The surface this binder covers belongs to an Spx/MgsR family RNA polymerase-binding regulatory protein. It is a polar, arginine-rich patch, formed where loops meet the ends of short helices. All structures and effects on binding described here come from computation, not experiment.

Target sequence: MSITLYGIHNCDTCRKARRWLDEQGINHGWHDLRKDGLDDAMVNRWLDEIGSDKLINRRGPSWRKLTDKDKDRANEGDAAVFVANPTIIKRPVLNQNGTLRVGFQADDWTTLFKR

Starting binder, a 76-residue helical miniprotein: SRKLERAERYLSIAVRIAESGAYDPERLVDYVERGLRSAGVSPELSAKLREYFAEAVSQGEPEALPEEALELVAAE

The two are predicted to dock like this:
């Protein structure tokens, strides 16, 4: 079983998700979007599988500061906007054996990871 | 201005604490609001900036807030 989380190390939902996995004894890989890199190929795969509506994080300073043009580009799935602004990606992105999901909810993950 | 300089100092300290990861979130945002008020920022703006800071911290972007906050303090 291959589990990787993508996110930002000091983001609340990422901290909660990693703590939850650790408490469950579930090993996982970690990829920090700012420190470990982000490119068009990664973002395009996520846009294709998840969709821009679900992938966009509209909370926080980075989304608030985008121009209307750049917000439109993100909504239309232009990967370059996400690569330039990693914090507008909803976190964490969970890759479990090739299946992608976004966000953390303990109740949902309890169902997802039960034996 | 002195108000602006003091506000910037409180915000800078709070950002460093948030980046460390070793903090009580409620105490940190309370520190920001109380610091801004002591610097002479109005109670209304101080509470608003507390909320903005809390959001920035939760999103992992504490470093992004001070510029926006200081613009609002300067406009007051």
């Amino acid at each position: 079983m291959s589990i990787t989380l993508y996110g930002i190390h000091n983001c609340d939902t990422c901290r909660k998700a990693r703590r939850w996995l650790d408490e469950q004894g579930i090993n996982h890989g970690w990829h920090d979007l700012r420190k470990d890199g982000l490119d068009d190929a990664m973002v395009n795969r996520w846009l294709d599988e998840i969709g821009s509506d679900k992938l966009i994080n509209r909370r926080g300073p980075s989304w608030r500061k985008l121009t209307d043009k750049d917000k439109d580009r993100a909504n239309e799935g232009d990967a370059a906007v996400f690569v330039a602004n990693p914090t507008i990606i909803k976190r964490p992105v969970l890759n479990q054996n090739g299946t992608l999901r976004v966000g953390f909810q303990a109740d949902d993950w309890t169902t997802l990871f039960k034996r | 201005s002195r108000k602006l300089e003091r506000a910037e100092r409180y915000l800078s300290i709070a950002v460093r604490i948030a980046e460390s990861g070793a903090y009580d979130p409620e105490r940190l945002v309370d520190y920001v609001e109380r610091g801004l008020r002591s610097a002479g920022v109005s109670p209304e703006l101080s509470a608003k900036l507390r909320e903005y800071f809390a959001e920035a911290v939760s999103q992992g972007e504490p470093e992004a807030l001070p510029e926006e906050a200081l613009e609002l303090v300067a406009a007051e």

At the outset, the binder engages mainly through its third and fourth helices. Its Glu55 and Glu68 form salt bridges with target Arg64, its Gln59 hydrogen-bonds to target Asn57 and Arg91, and its Glu61 to target Ser62 and Thr87. Each step makes replacements in the binder and is compared with the best design so far.

The first step changes isoleucine 13 to glutamate in helix 1, and tyrosine 52 to phenylalanine and serine 58 to glutamine in helix 3. Predicted affinity rises. Phe52 rests against target Arg64, whereas the tyrosine had no steady contact, so the less polar ring may suit the hydrocarbon part of that side chain. Gln58 keeps the serine's backbone hydrogen bond and packing with target Asp12, and position 13 stays off the interface. The credit cannot be divided, and all three replacements are carried forward.

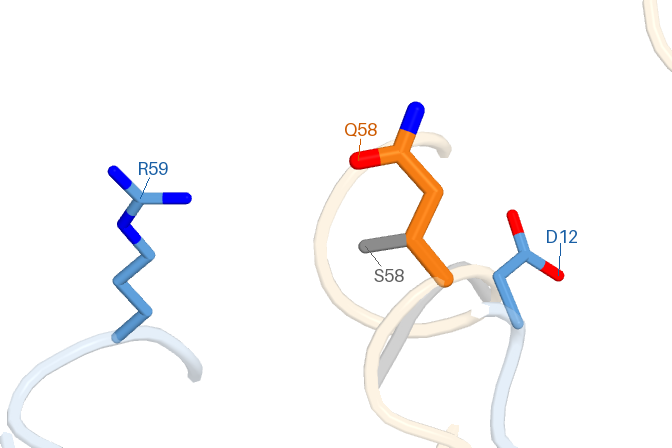
Serine 58 to glutamine near target Asp12 and Arg59, with the old side chain in gray, the new one in orange and target residues in blue. Here and below, any dashes link polar atoms that lie close in one sampled model; some don't hold up in repeat predictions, and the text doesn't count them.

In helix 4, changing alanine 64 to leucine, leucine 65 to methionine and glutamate 67 to tryptophan is predicted to destabilize the complex greatly. No reliable binding arrangement emerges. Ala64 sat against target Pro61, Leu65 grazed Pro61 and Arg64, and Glu67 paired with target Lys65. Added bulk and a lost charge are both plausible causes.

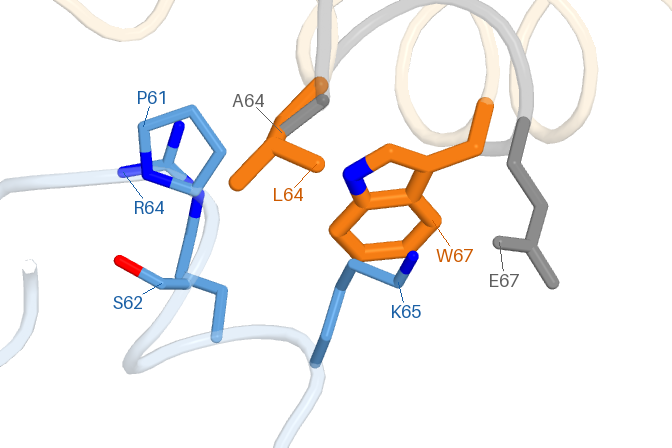
Alanine 64 to leucine and glutamate 67 to tryptophan, with target Pro61, Ser62, Arg64 and Lys65.

With proline 25 to methionine, in helix 2, the design ranks far lower. The proline had no steady target contact, and the methionine only brushes target Asp12. Elsewhere, a few contacts appear, but binder Glu55 loses its hold on target Gly60 and Arg64. Proline restricts the backbone, so its removal may alter how the binder sits.

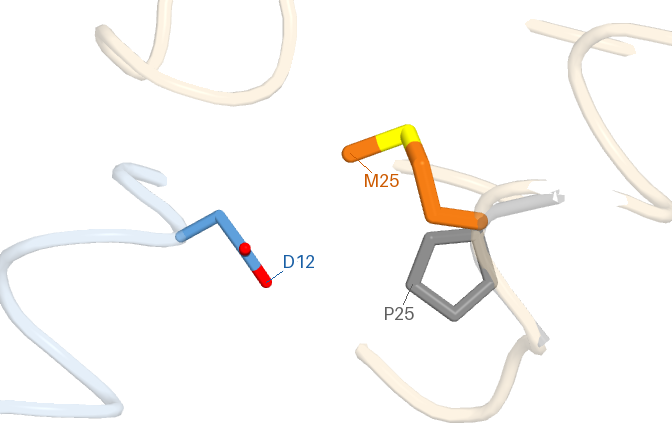
Proline 25 to methionine near target Asp12, with the old binder superimposed on the new pose.

Next comes valine 57 to isoleucine in helix 3, and predicted affinity falls sharply. Both side chains make only glancing contact with target Asn10. The contacts do not explain why one extra methylene costs so much here.

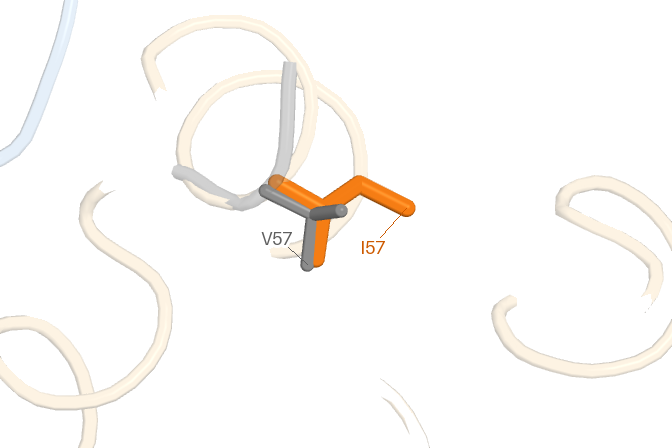
Valine 57 to isoleucine, with no target residue close enough to be drawn.

Helix 3 then receives glutamate 55 to tyrosine, alanine 56 to phenylalanine and glutamine 59 to tyrosine. The variant ranks far lower, and its placement on the target is uncertain. Glu55 had bonded to target Arg64 and the Gly60 backbone, Ala56 lay against target Pro61, and Gln59 bonded to target Asn57 and Arg91. Aromatic rings probably fit poorly where small or polar groups met these residues.

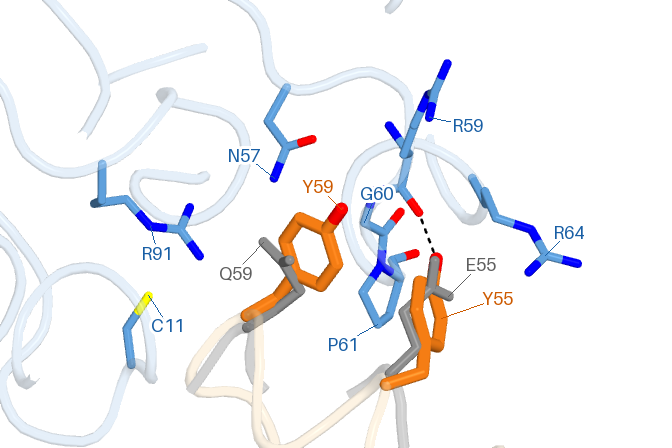
Glutamine 59 to tyrosine and glutamate 55 to tyrosine, with target residues including Asn57, Arg59, Arg64 and Arg91.

Combining glutamate 55 to tyrosine and alanine 56 to glutamate with glutamate 61 to glutamine, in helix 4, is predicted to destabilize the complex severely. Again, no dependable pose is found. The step removes the carboxylates that bonded to target Arg64, Ser62 and Thr87, and puts a charge where alanine touched the nonpolar ring of target Pro61. Any of these could contribute.

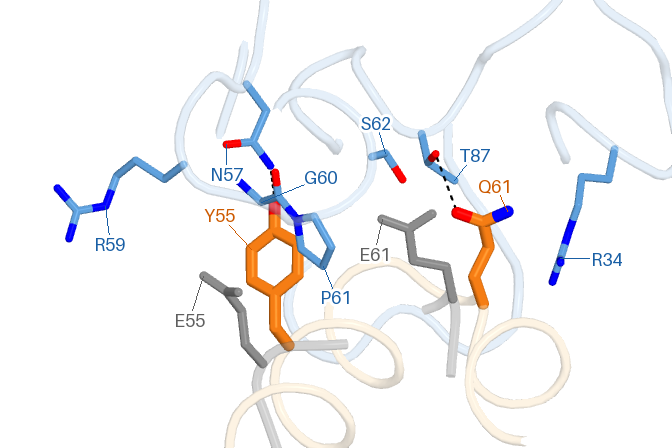
Glutamate 61 to glutamine and glutamate 55 to tyrosine, with target residues including Arg59, Pro61, Ser62 and Thr87.

The next step changes glutamate 55 to aspartate, valine 57 to isoleucine and, in helix 4, proline 62 to histidine. It is predicted to stabilize the complex. The shorter Asp55 forms its salt bridge with target Arg59 instead of Arg64. Ile57 makes a backbone hydrogen bond with target Asp12, and His62 settles against target Asn10, which the proline only skimmed. Helix 1 joins in, with binder Ala18 bonding to target Arg15 and Glu19 to Asn10, while a few helix 3 contacts lapse. All three replacements are kept. Since Ile57 alone was costly, its effect appears to depend on the accompanying changes.

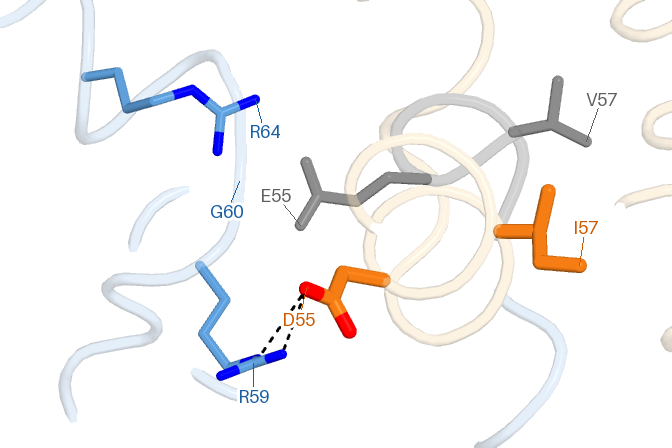
Glutamate 55 to aspartate and valine 57 to isoleucine, with target Arg59, Gly60 and Arg64.

Changing glutamate 26 to aspartate in helix 2 leaves predicted affinity about the same. Neither acid contacts the target steadily, and the charge is preserved. Glu26 stays.

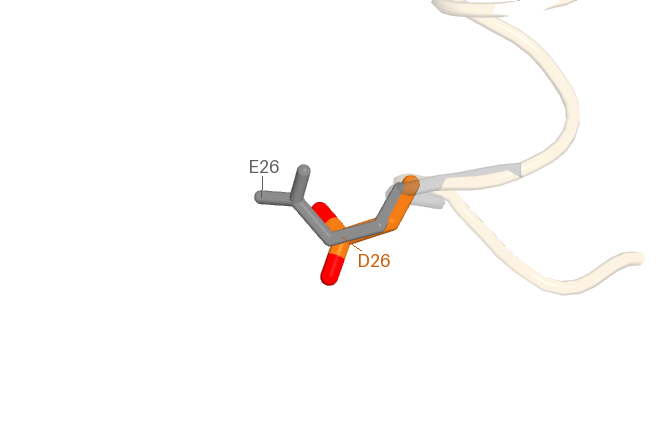
Glutamate 26 to aspartate, with no target residue near enough to show.

When aspartate 55 to glutamate is joined by glutamate 61 to proline and leucine 65 to alanine, predicted affinity falls steeply. The binder has no trustworthy pose. Asp55 had paired with target Arg59, and Leu65 touched the target only lightly. Glu61 had hydrogen-bonded to target Asn57 and Ser62, which a proline side chain cannot do. That makes position 61 a likely contributor, though it is not isolated.

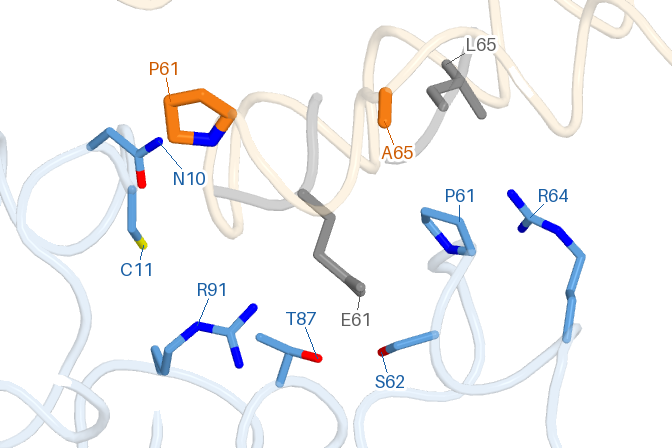
Glutamate 61 to proline and leucine 65 to alanine, overlaid on the earlier design's pose, with target residues including Pro61, Ser62 and Arg64.

A design with glutamate 19 to threonine, phenylalanine 52 to tyrosine and glutamate 68 to aspartate ranks much lower. Glu19 had bonded to target Asn10 and Arg15, whereas the short threonine scarcely reaches Asn10. The ring at 52 shifts from target Arg64 to Gly60 and Pro61, and Asp68 keeps the salt bridge to Arg64 but no longer lies against it. Lost reach at 19 and 68 is a reasonable explanation.

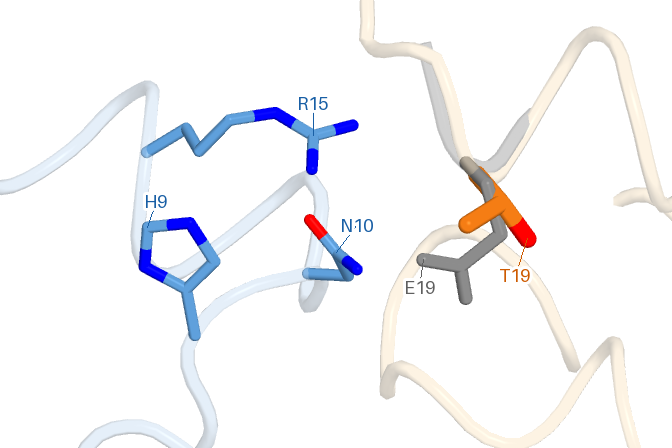
Glutamate 19 to threonine, with target His9, Asn10 and Arg15.

Predicted affinity falls a long way with aspartate 55 to glutamate, histidine 62 to tyrosine and, late in helix 4, alanine 74 to arginine. Locally little changes: Glu55 still pairs with target Arg59, Tyr62 still lies against target Asn10, and position 74 stays clear. Binder Glu61 even gains a salt bridge to target Arg91. However, binder Glu19 loses its contacts with Asn10 and Arg15, perhaps displaced by the larger ring at 62.

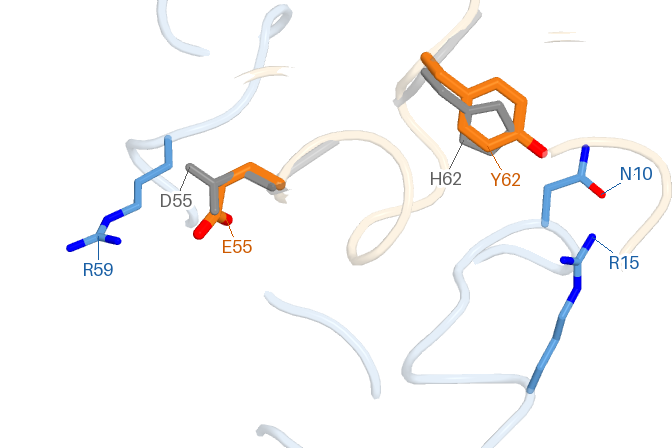
Aspartate 55 to glutamate and histidine 62 to tyrosine, with target Asn10, Arg15 and Arg59.

After aspartate 24 to asparagine, in the loop before helix 2, the design ranks about the same. Neither residue holds a contact with the target, so this charge seems to matter little. Asp24 is retained.

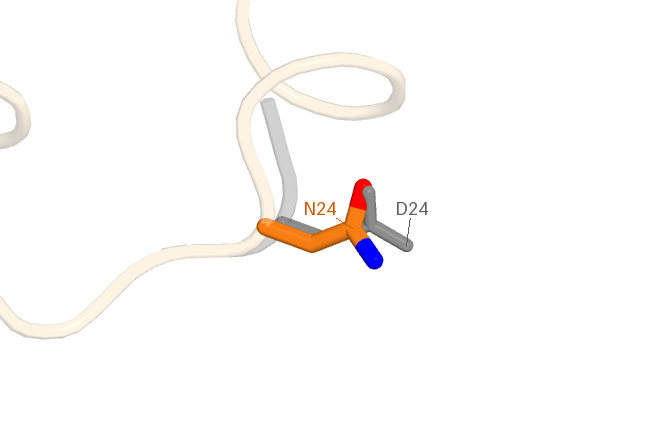
Aspartate 24 to asparagine, with no target residue within drawing range.

Made alone, glutamate 61 to glutamine is predicted to destabilize the complex strongly. Glutamine still touches target Pro61 and bonds to Ser62, but gives up the bonds to Asn57 and the Ser62 backbone, along with packing on Gly60, Ser62 and Thr87. The two side chains are nearly the same size, which points to the charge. Target Ser62 lies at the start of a helix, where exposed backbone NH groups generally favor a carboxylate over an amide.

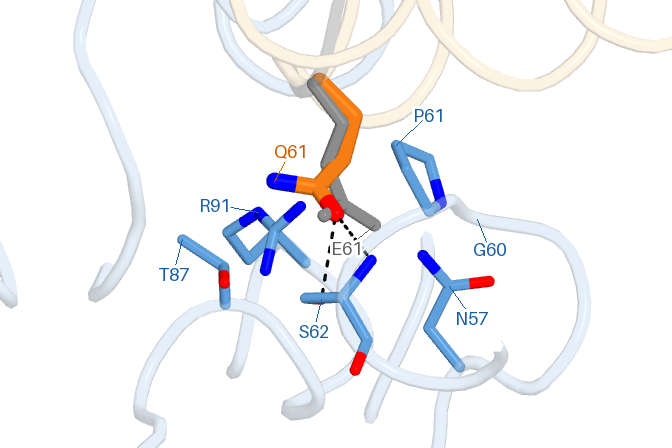
Glutamate 61 to glutamine, with target residues including Asn57, Pro61, Ser62 and Thr87.

With proline 66 to glutamate in helix 4, predicted affinity rises, and the replacement is carried forward. The contacts offer no explanation: neither residue steadily touches the target, and binder Glu61 lets go of target Asn57, Gly60 and Thr87. Removing a proline may steady the helix, or the added negative charge may suit this basic surface. Glu61 keeps its bonds to Ser62, suggesting that these are the ones that matter.

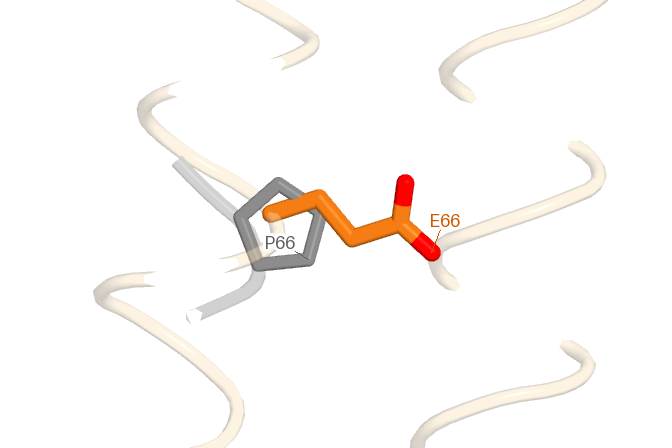
Proline 66 to glutamate, with no target residue close enough to appear.

The combination of alanine 18 to glutamate, glutamine 58 to leucine and glutamate 68 to tryptophan ranks far lower. It yields no convincing docked arrangement. Ala18 had bonded to target Arg15, and Gln58 to target Asp12 and Thr13, through backbone atoms that new side chains could crowd. Tryptophan also cannot replace the salt bridge from Glu68 to target Arg64.

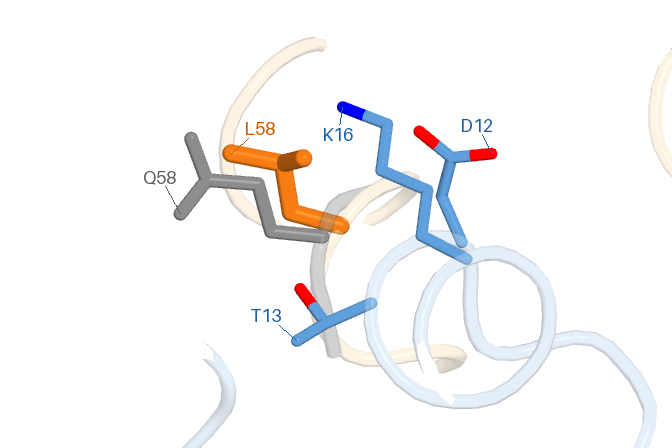
Glutamine 58 to leucine, with target Asp12, Thr13 and Lys16.

Changing glutamate 26 to aspartate, glutamine 58 to serine and histidine 62 to tyrosine makes predicted affinity fall. Position 26 remains off the interface. Ser58 keeps the backbone bonds and adds a side-chain bond to target Thr13, and Tyr62 adds one to target Asn10. Yet binder Glu19 loses Asn10, as it did in the earlier Tyr62 variant. The tyrosine may compete with Glu19 for this partner, so a new hydrogen bond need not be a net gain.

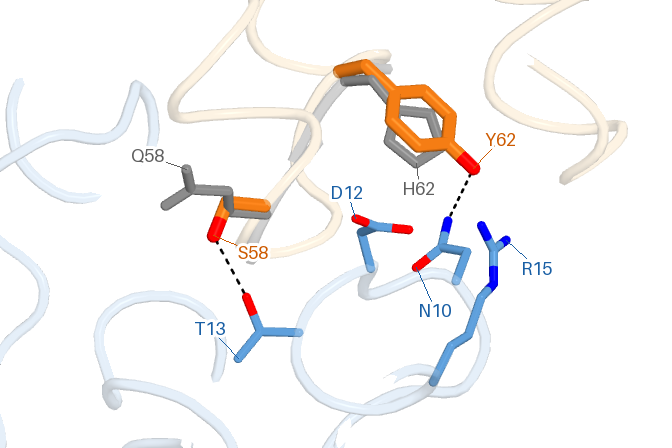
Glutamine 58 to serine and histidine 62 to tyrosine, with target Asn10, Asp12, Thr13 and Arg15.

Together, glutamate 19 to aspartate, glycine 21 to arginine in the following loop, and phenylalanine 52 to serine are predicted to destabilize the complex considerably. Asp19 still bonds to target Asn10 but loses His9 and Arg15. Arg21 gives up the glycine's faint contact with Arg15, Ser52 no longer reaches target Arg64, and binder Asp55 stops packing against target Arg59. The shortened side chains probably loosen both sides of the interface.

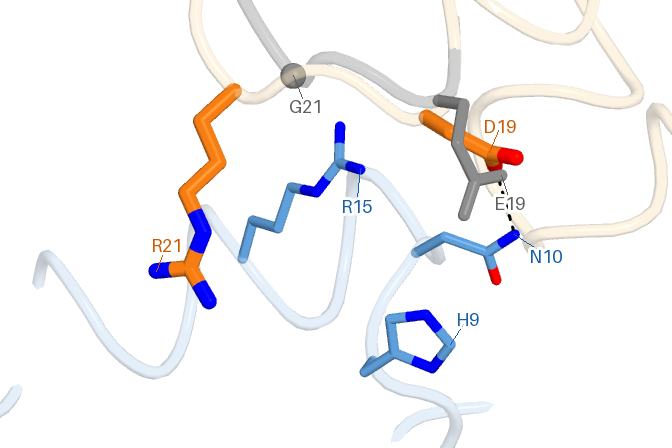
Glutamate 19 to aspartate and glycine 21 to arginine, with target His9, Asn10 and Arg15.

Predicted affinity holds about level with phenylalanine 52 to tyrosine, glutamine 58 to serine and alanine 74 to arginine, and none is adopted. Tyr52 rests on target Arg64 as phenylalanine did, Ser58 keeps the backbone bonds to target Asp12 and Thr13 while adding its side-chain bond, and Arg74 stays clear. Their tolerance here shifts suspicion in earlier steps toward Tyr62 and the replacements at 19 and 68. It also cautions against crediting the first gain to Phe52 or Gln58.

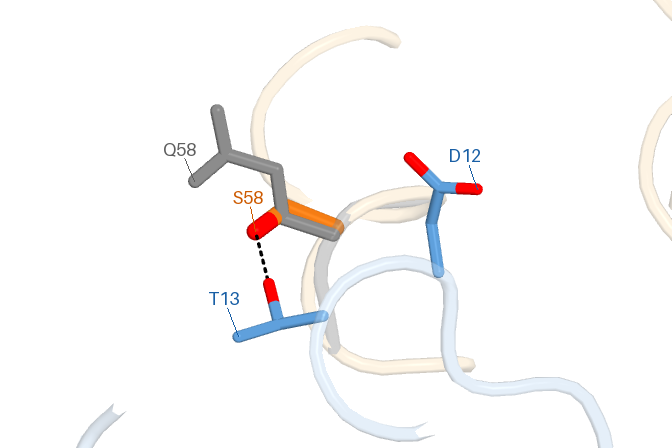
Glutamine 58 to serine, with target Asp12 and Thr13.

With phenylalanine 52 to tyrosine, glutamate 61 to arginine and glutamate 68 to aspartate, the design ranks far lower. No pose can be assigned with confidence. Phe52 and Glu68 had rested on target Arg64, and Glu61 had bonded to target Ser62. Arginine reverses the charge at a position where even a neutral amide was costly, making it the likeliest cause, although the shorter Asp68 may contribute.

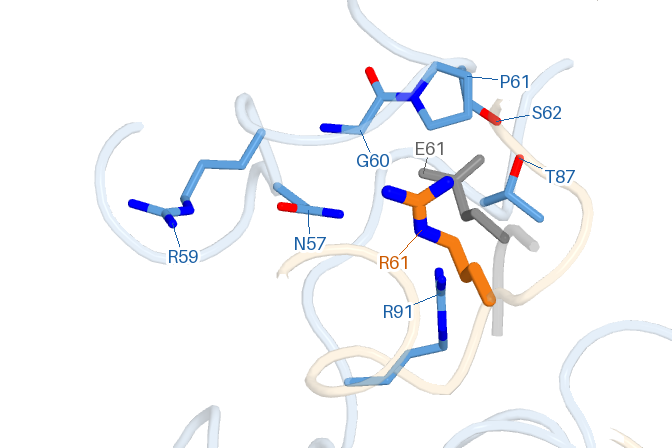
Glutamate 61 to arginine, overlaid on the earlier design's pose, with target residues including Arg59, Ser62, Thr87 and Arg91.

The best design overall is the one completed by proline 66 to glutamate. It also carries Glu13, Phe52, Asp55, Ile57, Gln58 and His62. It ranks far higher than the starting binder, and its interface is predicted with confidence.

Final sequence: SRKLERAERYLSEAVRIAESGAYDPERLVDYVERGLRSAGVSPELSAKLREFFADAIQQGEHEALEEEALELVAAE

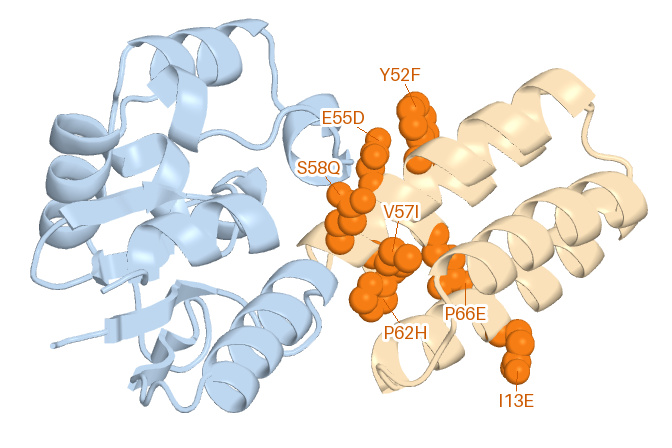
The whole final complex, with the target in pale blue, the binder in pale orange and the side chains that differ from the start as orange spheres.

For this target, the predictions favor acidic side chains of the right length. The clearest case is binder Glu61, whose carboxylate bonds to the side chain and backbone of target Ser62. Evidence from combined replacements also favors Asp55 facing target Arg59, Glu68 facing Arg64, and Glu19 reaching His9 and Asn10. Around these, the preferred design has an aromatic ring at 52 against target Arg64, a small Ala64 against Pro61, and His62 against Asn10. Backbone hydrogen bonds complete the interface, from binder 57 and 58 to target Asp12 and Thr13, from 18 and 19 to Arg15, and from Gln59 to Arg91. Position 58 accepts either glutamine or serine.

The predictions disfavor neutralizing or reversing the charge at binder position 61, shortening Glu19, placing tyrosine at 62, and crowding the polar contacts of helices 3 and 4 with bulky groups. Residues away from the interface also deserve care: the models tolerate conservative changes at 24 and 26, but favor proline over methionine at 25 and glutamate over proline at 66.